# Reshaping a nanobody against bacterial acylphosphatase

Target, bacterial acylphosphatase: MLQYKLKIVGVVQGVGFRYFVRQKATRLELTGAVWNCPDGSVEVVVQGEQALLDQLVEQCKLGPAYSKVATVDVEREEVCDNLMGFEIRR

Starting nanobody, numbered sequentially along its chain: QVQLQESGGGLVQAGGSLRLSCAASGSTFSIDSMGWYRQAPGKEREFVAAILWDGNTNYRDSVKGRFTISRDNAKNTVYLQMNSLKPEDTAVYYCAAEDIGPLLGGNYWGQGTQVTVSS

Folding the sequences together gives this model.
Amino acid sequence: MLQYKLKIVGVVQGVGFRYFVRQKATRLELTGAVWNCPDGSVEVVVQGEQALLDQLVEQCKLGPAYSKVATVDVEREEVCDNLMGFEIRR
Amino acid sequence: QVQLQESGGGLVQAGGSLRLSCAASGSTFSIDSMGWYRQAPGKEREFVAAILWDGNTNYRDSVKGRFTISRDNAKNTVYLQMNSLKPEDTAVYYCAAEDIGPLLGGNYWGQGTQVTVSS
């Protein structure tokens, strides 16, 4: 059980990115949350097995149609509380 | 369900202006952002502009400084003011709304409105 925090920079807000992340994470049975940041980025916190977390990271580098992903910064974090499901925050 | 209705398209000469409107109706409580995409003949649909729940905006680089997105929350309506129009802005413009509801979420699309810019 690992926890990643992602920061996704580019044309990534208002393009369905949060829904894309929830859909992919749910298929991989990962738990966490995704939200828009005031600086125009999208951030993700996600928990699960490393191989599945790495698959989610690769999907985020592609992004949904009509997005343009410039960078995906990945930070490994200490697992705090277990997150339930995968939720979109604003 | 959310329904999106665009209006304001038409024919305009290069250098001119148009204002597009998109009204959202139905179950709009969980709509988080609204925006505009466009599709020219033979091309893929591309992002134009979006306005988020907190008022932040994003624009495609090629329209920055010429297009302005705004929102009237009381009417659940977004506007796209298009100034200094160029022939390459010719496309069908689609309104989109991002629904972040807990059950499904996703994007809703309007039917599109034609914008034609003649030289």

All structures and binding effects here were computed, and only experiments could confirm them.

## 1. Positions 100 and 107

The first mutant paired I100→D with N107→W in the binder's CDR3, and predicted binding was weaker. Binder I100 had rested against target I88 and R90, while N107 had grazed target V15 and G16. Aspartate may have been a poor replacement for that hydrophobic packing, but the mutant could not be placed reliably. The starting design remained the template.

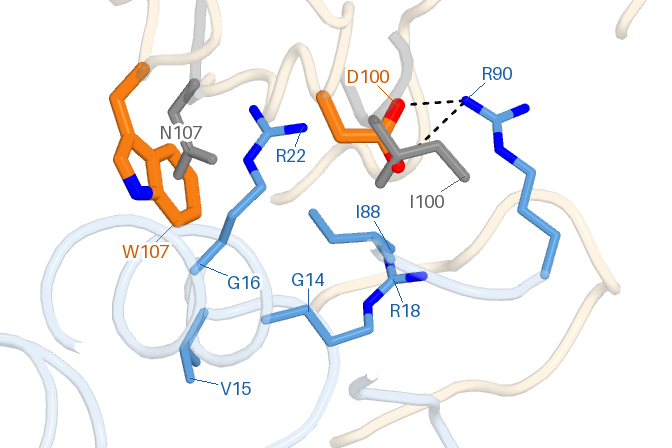
I100→D and N107→W near target V15, G16, I88 and R90, with old side chains gray, new ones orange and target residues blue. Only one of the repeated predictions is pictured each time, with dashes for its possible hydrogen bonds; the discussion ignores those that don't recur across predictions.

## 2. Positions 52 and 106

L52→T in CDR2 and G106→R in CDR3 were together predicted to be helpful. Threonine kept leucine's contact with target Q13, perhaps better matching that polar neighbor. Arginine lay against target Y19, which glycine had only brushed. Elsewhere, binder N56 gained a hydrogen bond to target Q13, and binder F47 replaced R45 and W109 against target Y66. This mutant became the template.

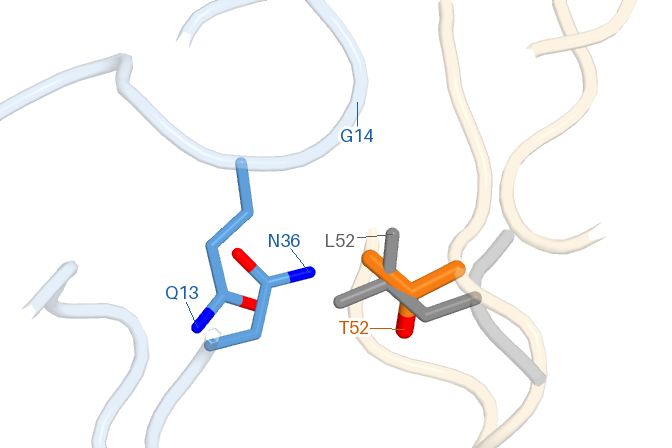
L52→T beside target Q13, G14 and N36.

## 3. Positions 32 and 52

With D32→E in CDR1 and T52→S in CDR2, computed binding went down sharply. Binder D32 had formed a salt bridge with target R18 and leaned on R90, while T52 had met target Q13. The longer acid or the missing methyl group might have spoiled the fit, but no dependable structure emerged to show which.

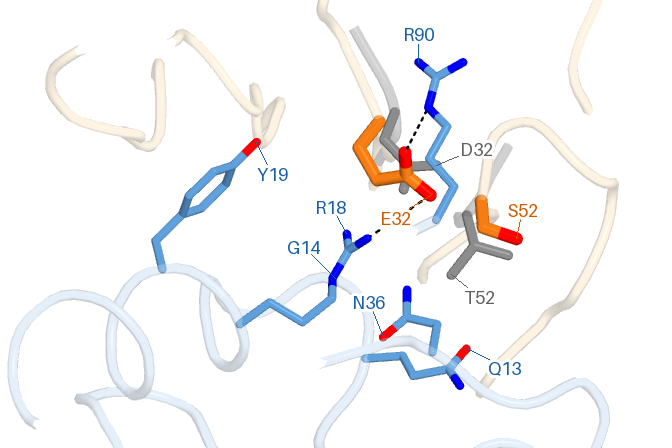
D32→E and T52→S with target Q13, R18, Y19 and R90.

## 4. Positions 101 and 102

The CDR3 substitutions G101→D and P102→E were predicted to be harmless, though no improvement. Both original residues had skimmed target R22. Afterward, D101 had no consistent partner, and E102 made a backbone hydrogen bond to that arginine. Neither acid formed a salt bridge, which may explain why the added charge brought nothing. The template was unchanged.

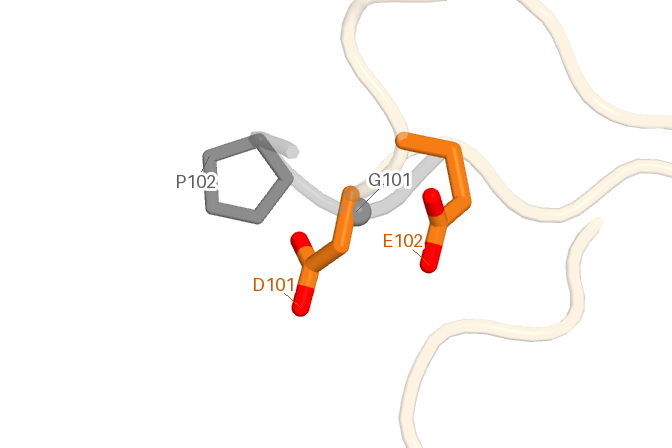
P102→E and G101→D, with the old binder laid onto the new pose and no target residue near enough to draw.

## 5. Positions 102, 103, 104 and 106

CDR3 next received P102→S, L103→D, L104→Y and R106→L, and predicted binding was much stronger. Whereas binder R106 had lain against target Y19, leucine settled against target V15 and Y66, a plausible home for a hydrophobic side chain. The backbone hydrogen bond to target R22 passed from position 104 to S102, and D103 and Y104 lightly touched target Y19 and Q23.

Binder E98 also gained a hydrogen bond to the backbone of target G16, suggesting a better seated loop. No substitution could be credited alone, and all four entered the template.

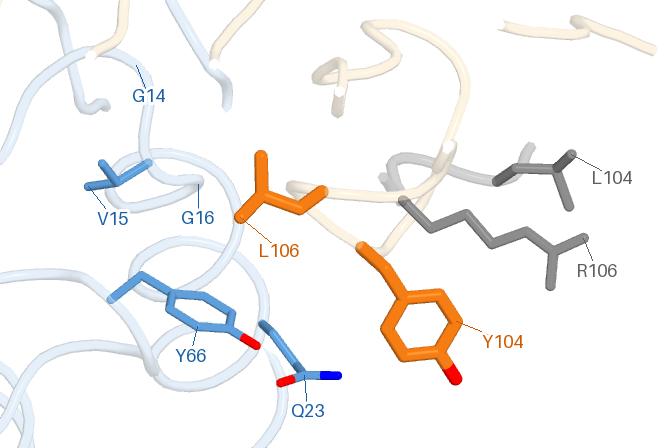
R106→L and L104→Y near target V15, Q23 and Y66, with the old binder laid onto the new pose.

## 6. Positions 98, 99, 104 and 106

Combining E98→D, D99→K, Y104→W and L106→Y in CDR3 was predicted to be very damaging. Binder E98 had made a salt bridge with target R18 and a hydrogen bond to the G16 backbone. Aspartate, probably too short, lost both, and Y106 gave up leucine's hold on target V15 and Y66. Closer contacts from K99 and W104 to target Y19 did not compensate.

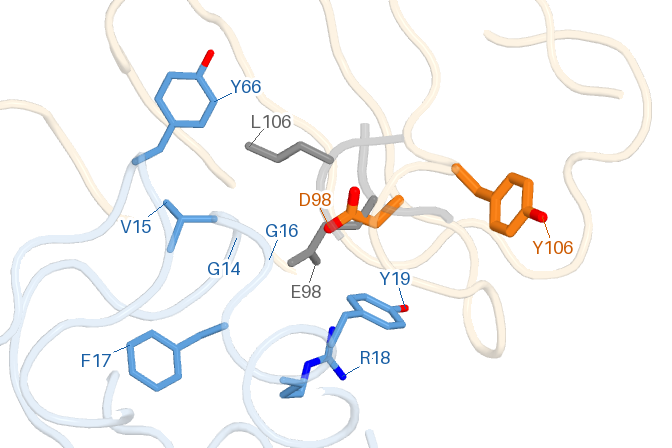
E98→D and L106→Y among target V15, G16, R18, Y19 and Y66.

## 7. Positions 32 and 99

D32→I in CDR1 with D99→V in CDR3 was expected to hurt badly. In the template, D32 formed salt bridges with target R18 and R90 and a hydrogen bond with target Y19, which D99 only grazed. Isoleucine's side chain can make none of these bonds, a likely cause, although the mutant's position on the target was uncertain.

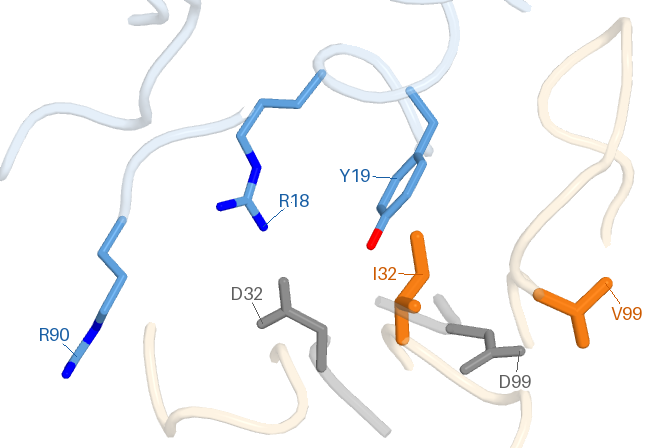
D32→I and D99→V beside target R18, Y19 and R90.

## 8. Positions 52, 56, 104 and 106

This mutant carried T52→Y and N56→R in CDR2 plus Y104→D and L106→G in CDR3, and its predicted binding was far weaker. Y52 and R56 both engaged target Q13, and D104 stayed peripheral. Glycine, however, surrendered the packing against target V15 and Y66, while binder S33 and A50 lost contact with target G14. Those losses may have outweighed the new contacts.

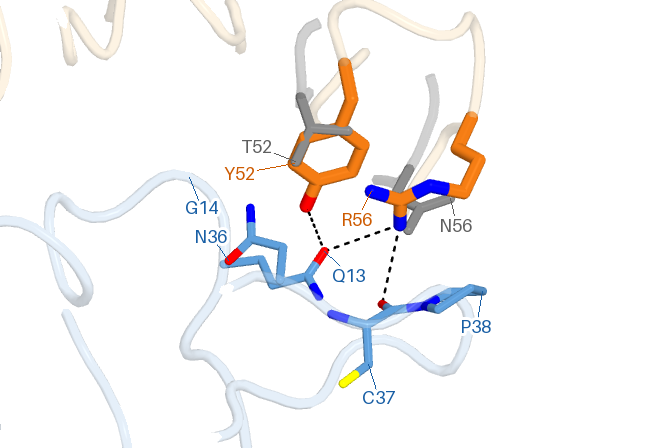
N56→R and T52→Y near target Q13, G14 and P38.

## 9. Positions 33 and 50

After S33→T in CDR1 and A50→G in CDR2, computed binding went down steeply. Threonine stayed against target G14 and added a hydrogen bond to R18, but glycine lost alanine's contact with G14. Because that target residue has no side chain, even a methyl group may be valuable filling beside it. The salt bridge between binder D61 and target K68 also disappeared.

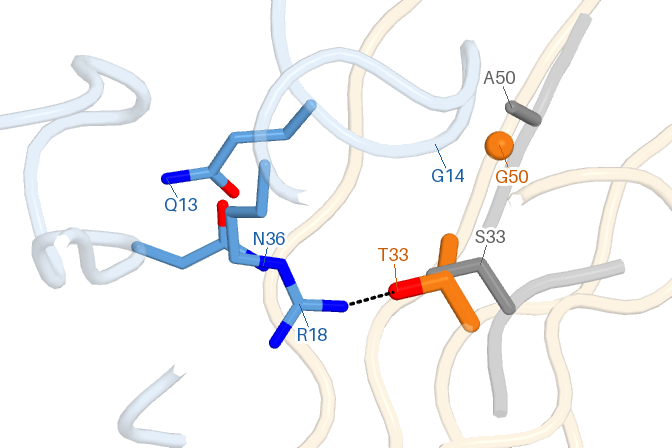
S33→T and A50→G around target Q13, G14, R18 and N36.

## 10. Positions 104 and 106

Y104→L and L106→G in CDR3 were predicted to be harmful. Position 104 lost only glancing contacts with target Y19 and Q23, whereas position 106 again let go of target V15 and Y66. Binder E98 also lost its hydrogen bond to target G16, hinting that L106 helped hold the rest of the loop in place.

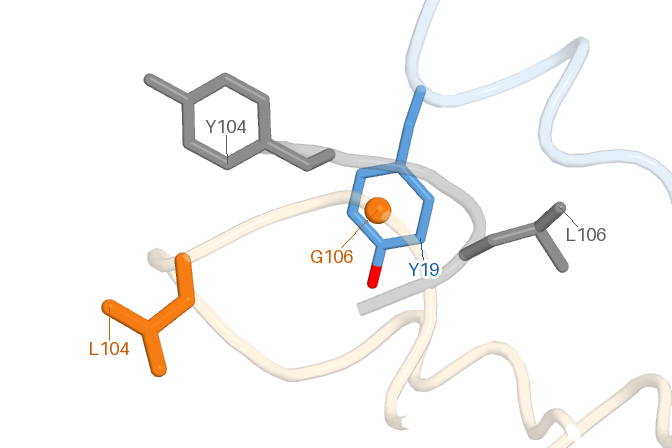
L106→G and Y104→L near target Y19, with the old binder laid onto the new pose.

## 11. Positions 32 and 105

Pairing D32→G in CDR1 with G105→V in CDR3 made predicted binding much weaker. The first substitution removed the acid facing target R18 and R90, and the second added bulk where glycine had skimmed target G16 and Y19. Either could have mattered, and there was no trustworthy model of the complex to consult.

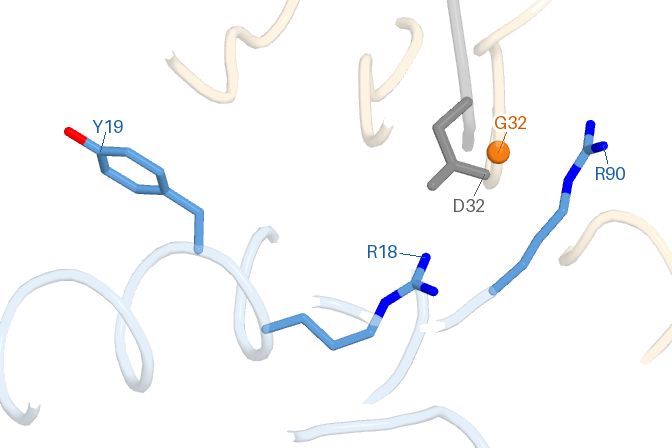
D32→G beside target R18, Y19 and R90.

## 12. Positions 33 and 103

S33→T in CDR1, this time with D103→Y in CDR3, was expected to hurt. Threonine kept the contact with target G14, and Y103 made backbone hydrogen bonds to target R22 and Q23, which aspartate had merely brushed. However, binder Y37 lost its packing with target Y66, A50 its packing with target G14, and N56 its bond to target Q13. A closer fit on the target's helix seemed to come at a cost elsewhere.

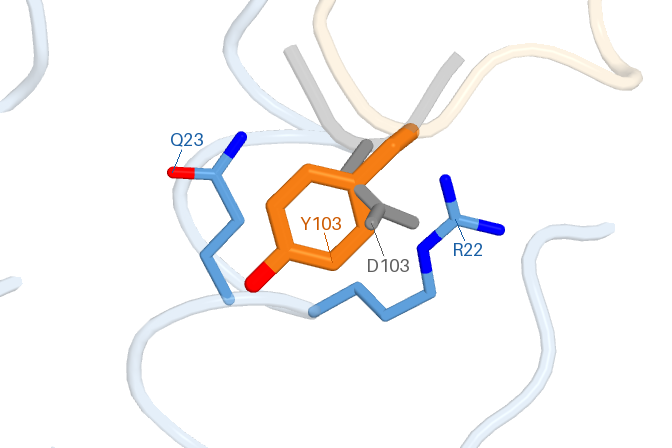
D103→Y next to target R22 and Q23.

## 13. Positions 29 and 56

With F29→S in CDR1 and N56→Y in CDR2, computed binding went up. Tyrosine traded asparagine's hydrogen bond to target Q13 for packing across target Q13, D39 and G40, a surface that may suit a broad ring with a polar tip. S29 just reached target R90, whereas phenylalanine had lacked a stable partner. The contacts pointed toward Y56 without isolating it, and both substitutions joined the template.

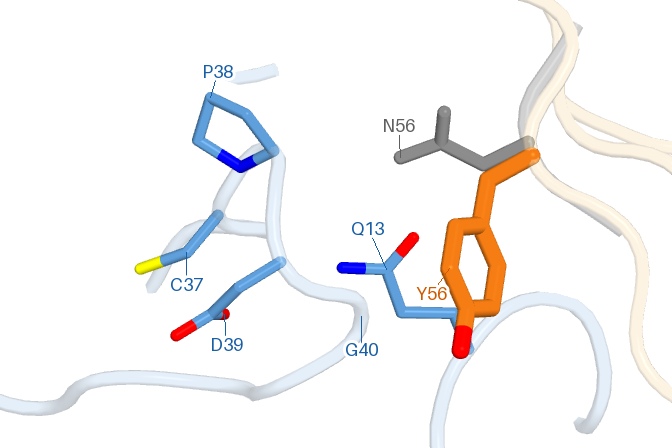
N56→Y with target Q13, P38, D39 and G40.

## 14. Positions 52, 56, 100 and 104

T52→N and Y56→R in CDR2, alongside I100→Y and Y104→I in CDR3, were predicted to be highly damaging. N52 hydrogen-bonded to target Q13, R56 did so to the backbone of target C37, and Y100 stayed against target R90. Yet Y56's broad packing vanished, position 104 loosened from target Q23, and binder D61 lost its salt bridge to target K68. The new hydrogen bonds apparently could not cover those losses.

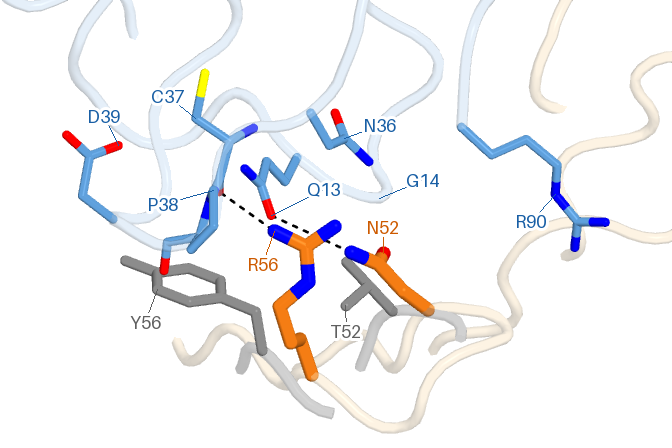
Y56→R and T52→N near target Q13, C37, P38 and D39.

## 15. Positions 98 and 105

The CDR3 mutant with E98→L and G105→F had far weaker predicted binding. Leucine still touched target G14 and Y19 but could not reproduce glutamate's bonds to target R18 and G16. F105 pressed against target G16, while binder R45 and W109 came away from target Y66. Together with mutant 6, this suggested that position 98 needed both charge and reach.

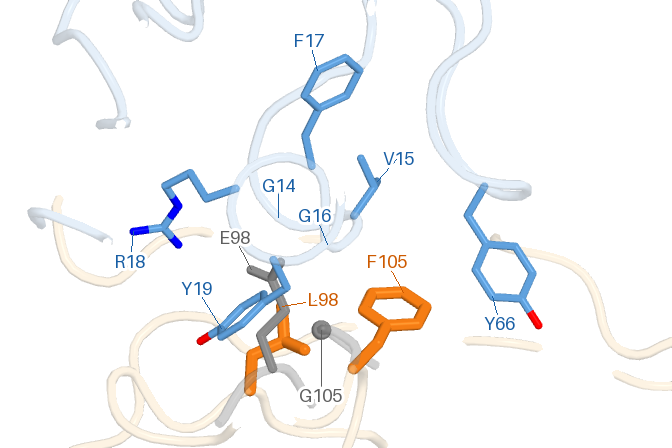
E98→L and G105→F among target G14, G16, R18, Y19 and Y66.

## 16. Positions 33 and 105

S33→H in CDR1 and G105→W in CDR3 sent computed binding down sharply. Both small residues had made only light contact. Histidine now hydrogen-bonded to target R18 and N36, and tryptophan spread over target V15, G16, Y19 and Y66. Binder R45, F47 and E98 each lost some packing, perhaps through crowding, but the contacts did not clearly explain so large a drop.

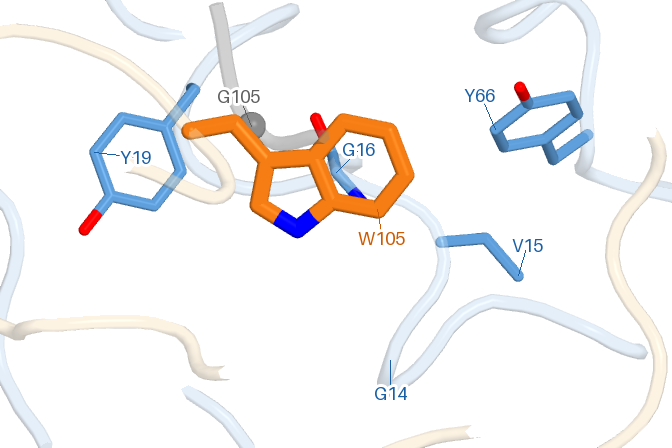
G105→W beside target V15, G16, Y19 and Y66.

## 17. Positions 58 and 103

N58→D in CDR2 plus D103→E in CDR3 was predicted to be very harmful. Binder N58 had rested on target V11 and hydrogen-bonded to the Q13 backbone, while D103 had been marginal. Aspartate lacks asparagine's side-chain hydrogen-bond donor, a possible explanation that stayed tentative without a reliable pose.

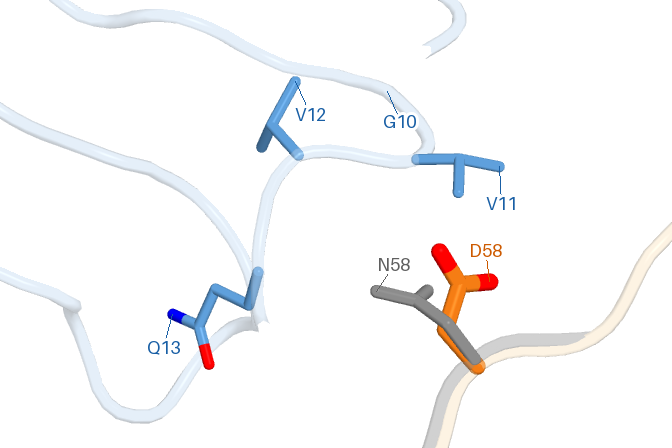
N58→D near target G10, V11, V12 and Q13, with the mutant laid onto the template's pose.

## 18. Positions 58 and 100

N58→L in CDR2 and I100→V in CDR3 left predicted binding much weaker. Leucine touched target Q13 but lost both the hydrogen bond to its backbone and the packing with target V11. The shorter valine scarcely reached target R90, where isoleucine had rested. Either loss could have contributed, and the template was kept.

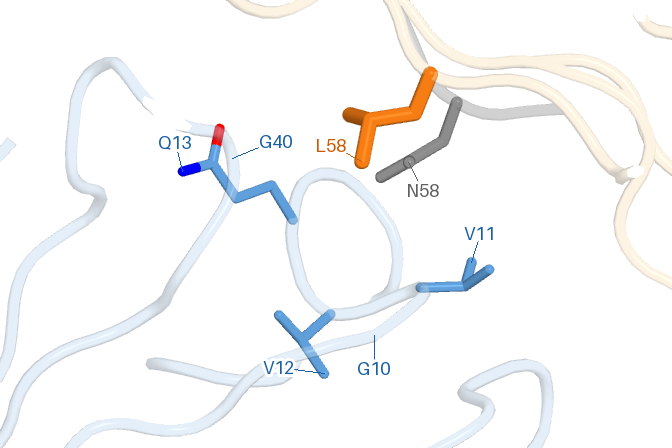
N58→L beside target V11, Q13 and G40.

## What the predictions favored

Mutant 13 was the best design overall, with much stronger predicted binding than the start and a confidently modelled interface. It carried F29→S, L52→T, N56→Y, P102→S, L103→D, L104→Y and G106→L.

Final sequence: QVQLQESGGGLVQAGGSLRLSCAASGSTSSIDSMGWYRQAPGKEREFVAAITWDGYTNYRDSVKGRFTISRDNAKNTVYLQMNSLKPEDTAVYYCAAEDIGSDYGLNYWGQGTQVTVSS

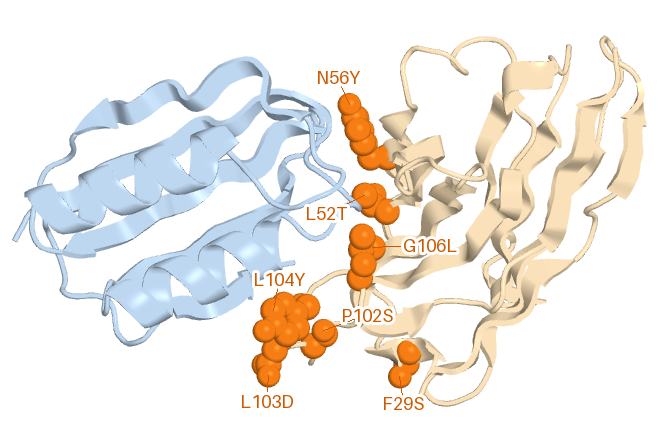
The final complex, with the target pale blue, the binder pale orange and side chains that differ from the start as orange spheres.

Every mutant combined substitutions, so preferences at single positions remained inferences. The predictions favored acids facing the target's arginines: binder D32 paired with target R18 and R90, and binder E98 reached both target R18 and the G16 backbone.

Around the target's V11 to G16 stretch, they favored compact binder residues, namely S33, A50 and T52, with the amide of N58 bonding to the target backbone. Larger side chains suited particular spots: an aromatic Y56 across target Q13, D39 and G40, an aliphatic I100 against target R90, and a hydrophobic L106 on target V15 and Y66. Binder framework residues Y37, R45, F47 and W109 also surrounded target Y66, and D61 paired with target K68, though none of these was varied.

The predictions argued against resizing or neutralizing binder D32 and E98, replacing N58, reducing A50 or L106 to glycine, and enlarging S33 or G105. Mutants that gained new contacts often fared worse when they gave up established ones around target G14, V15 and Y66.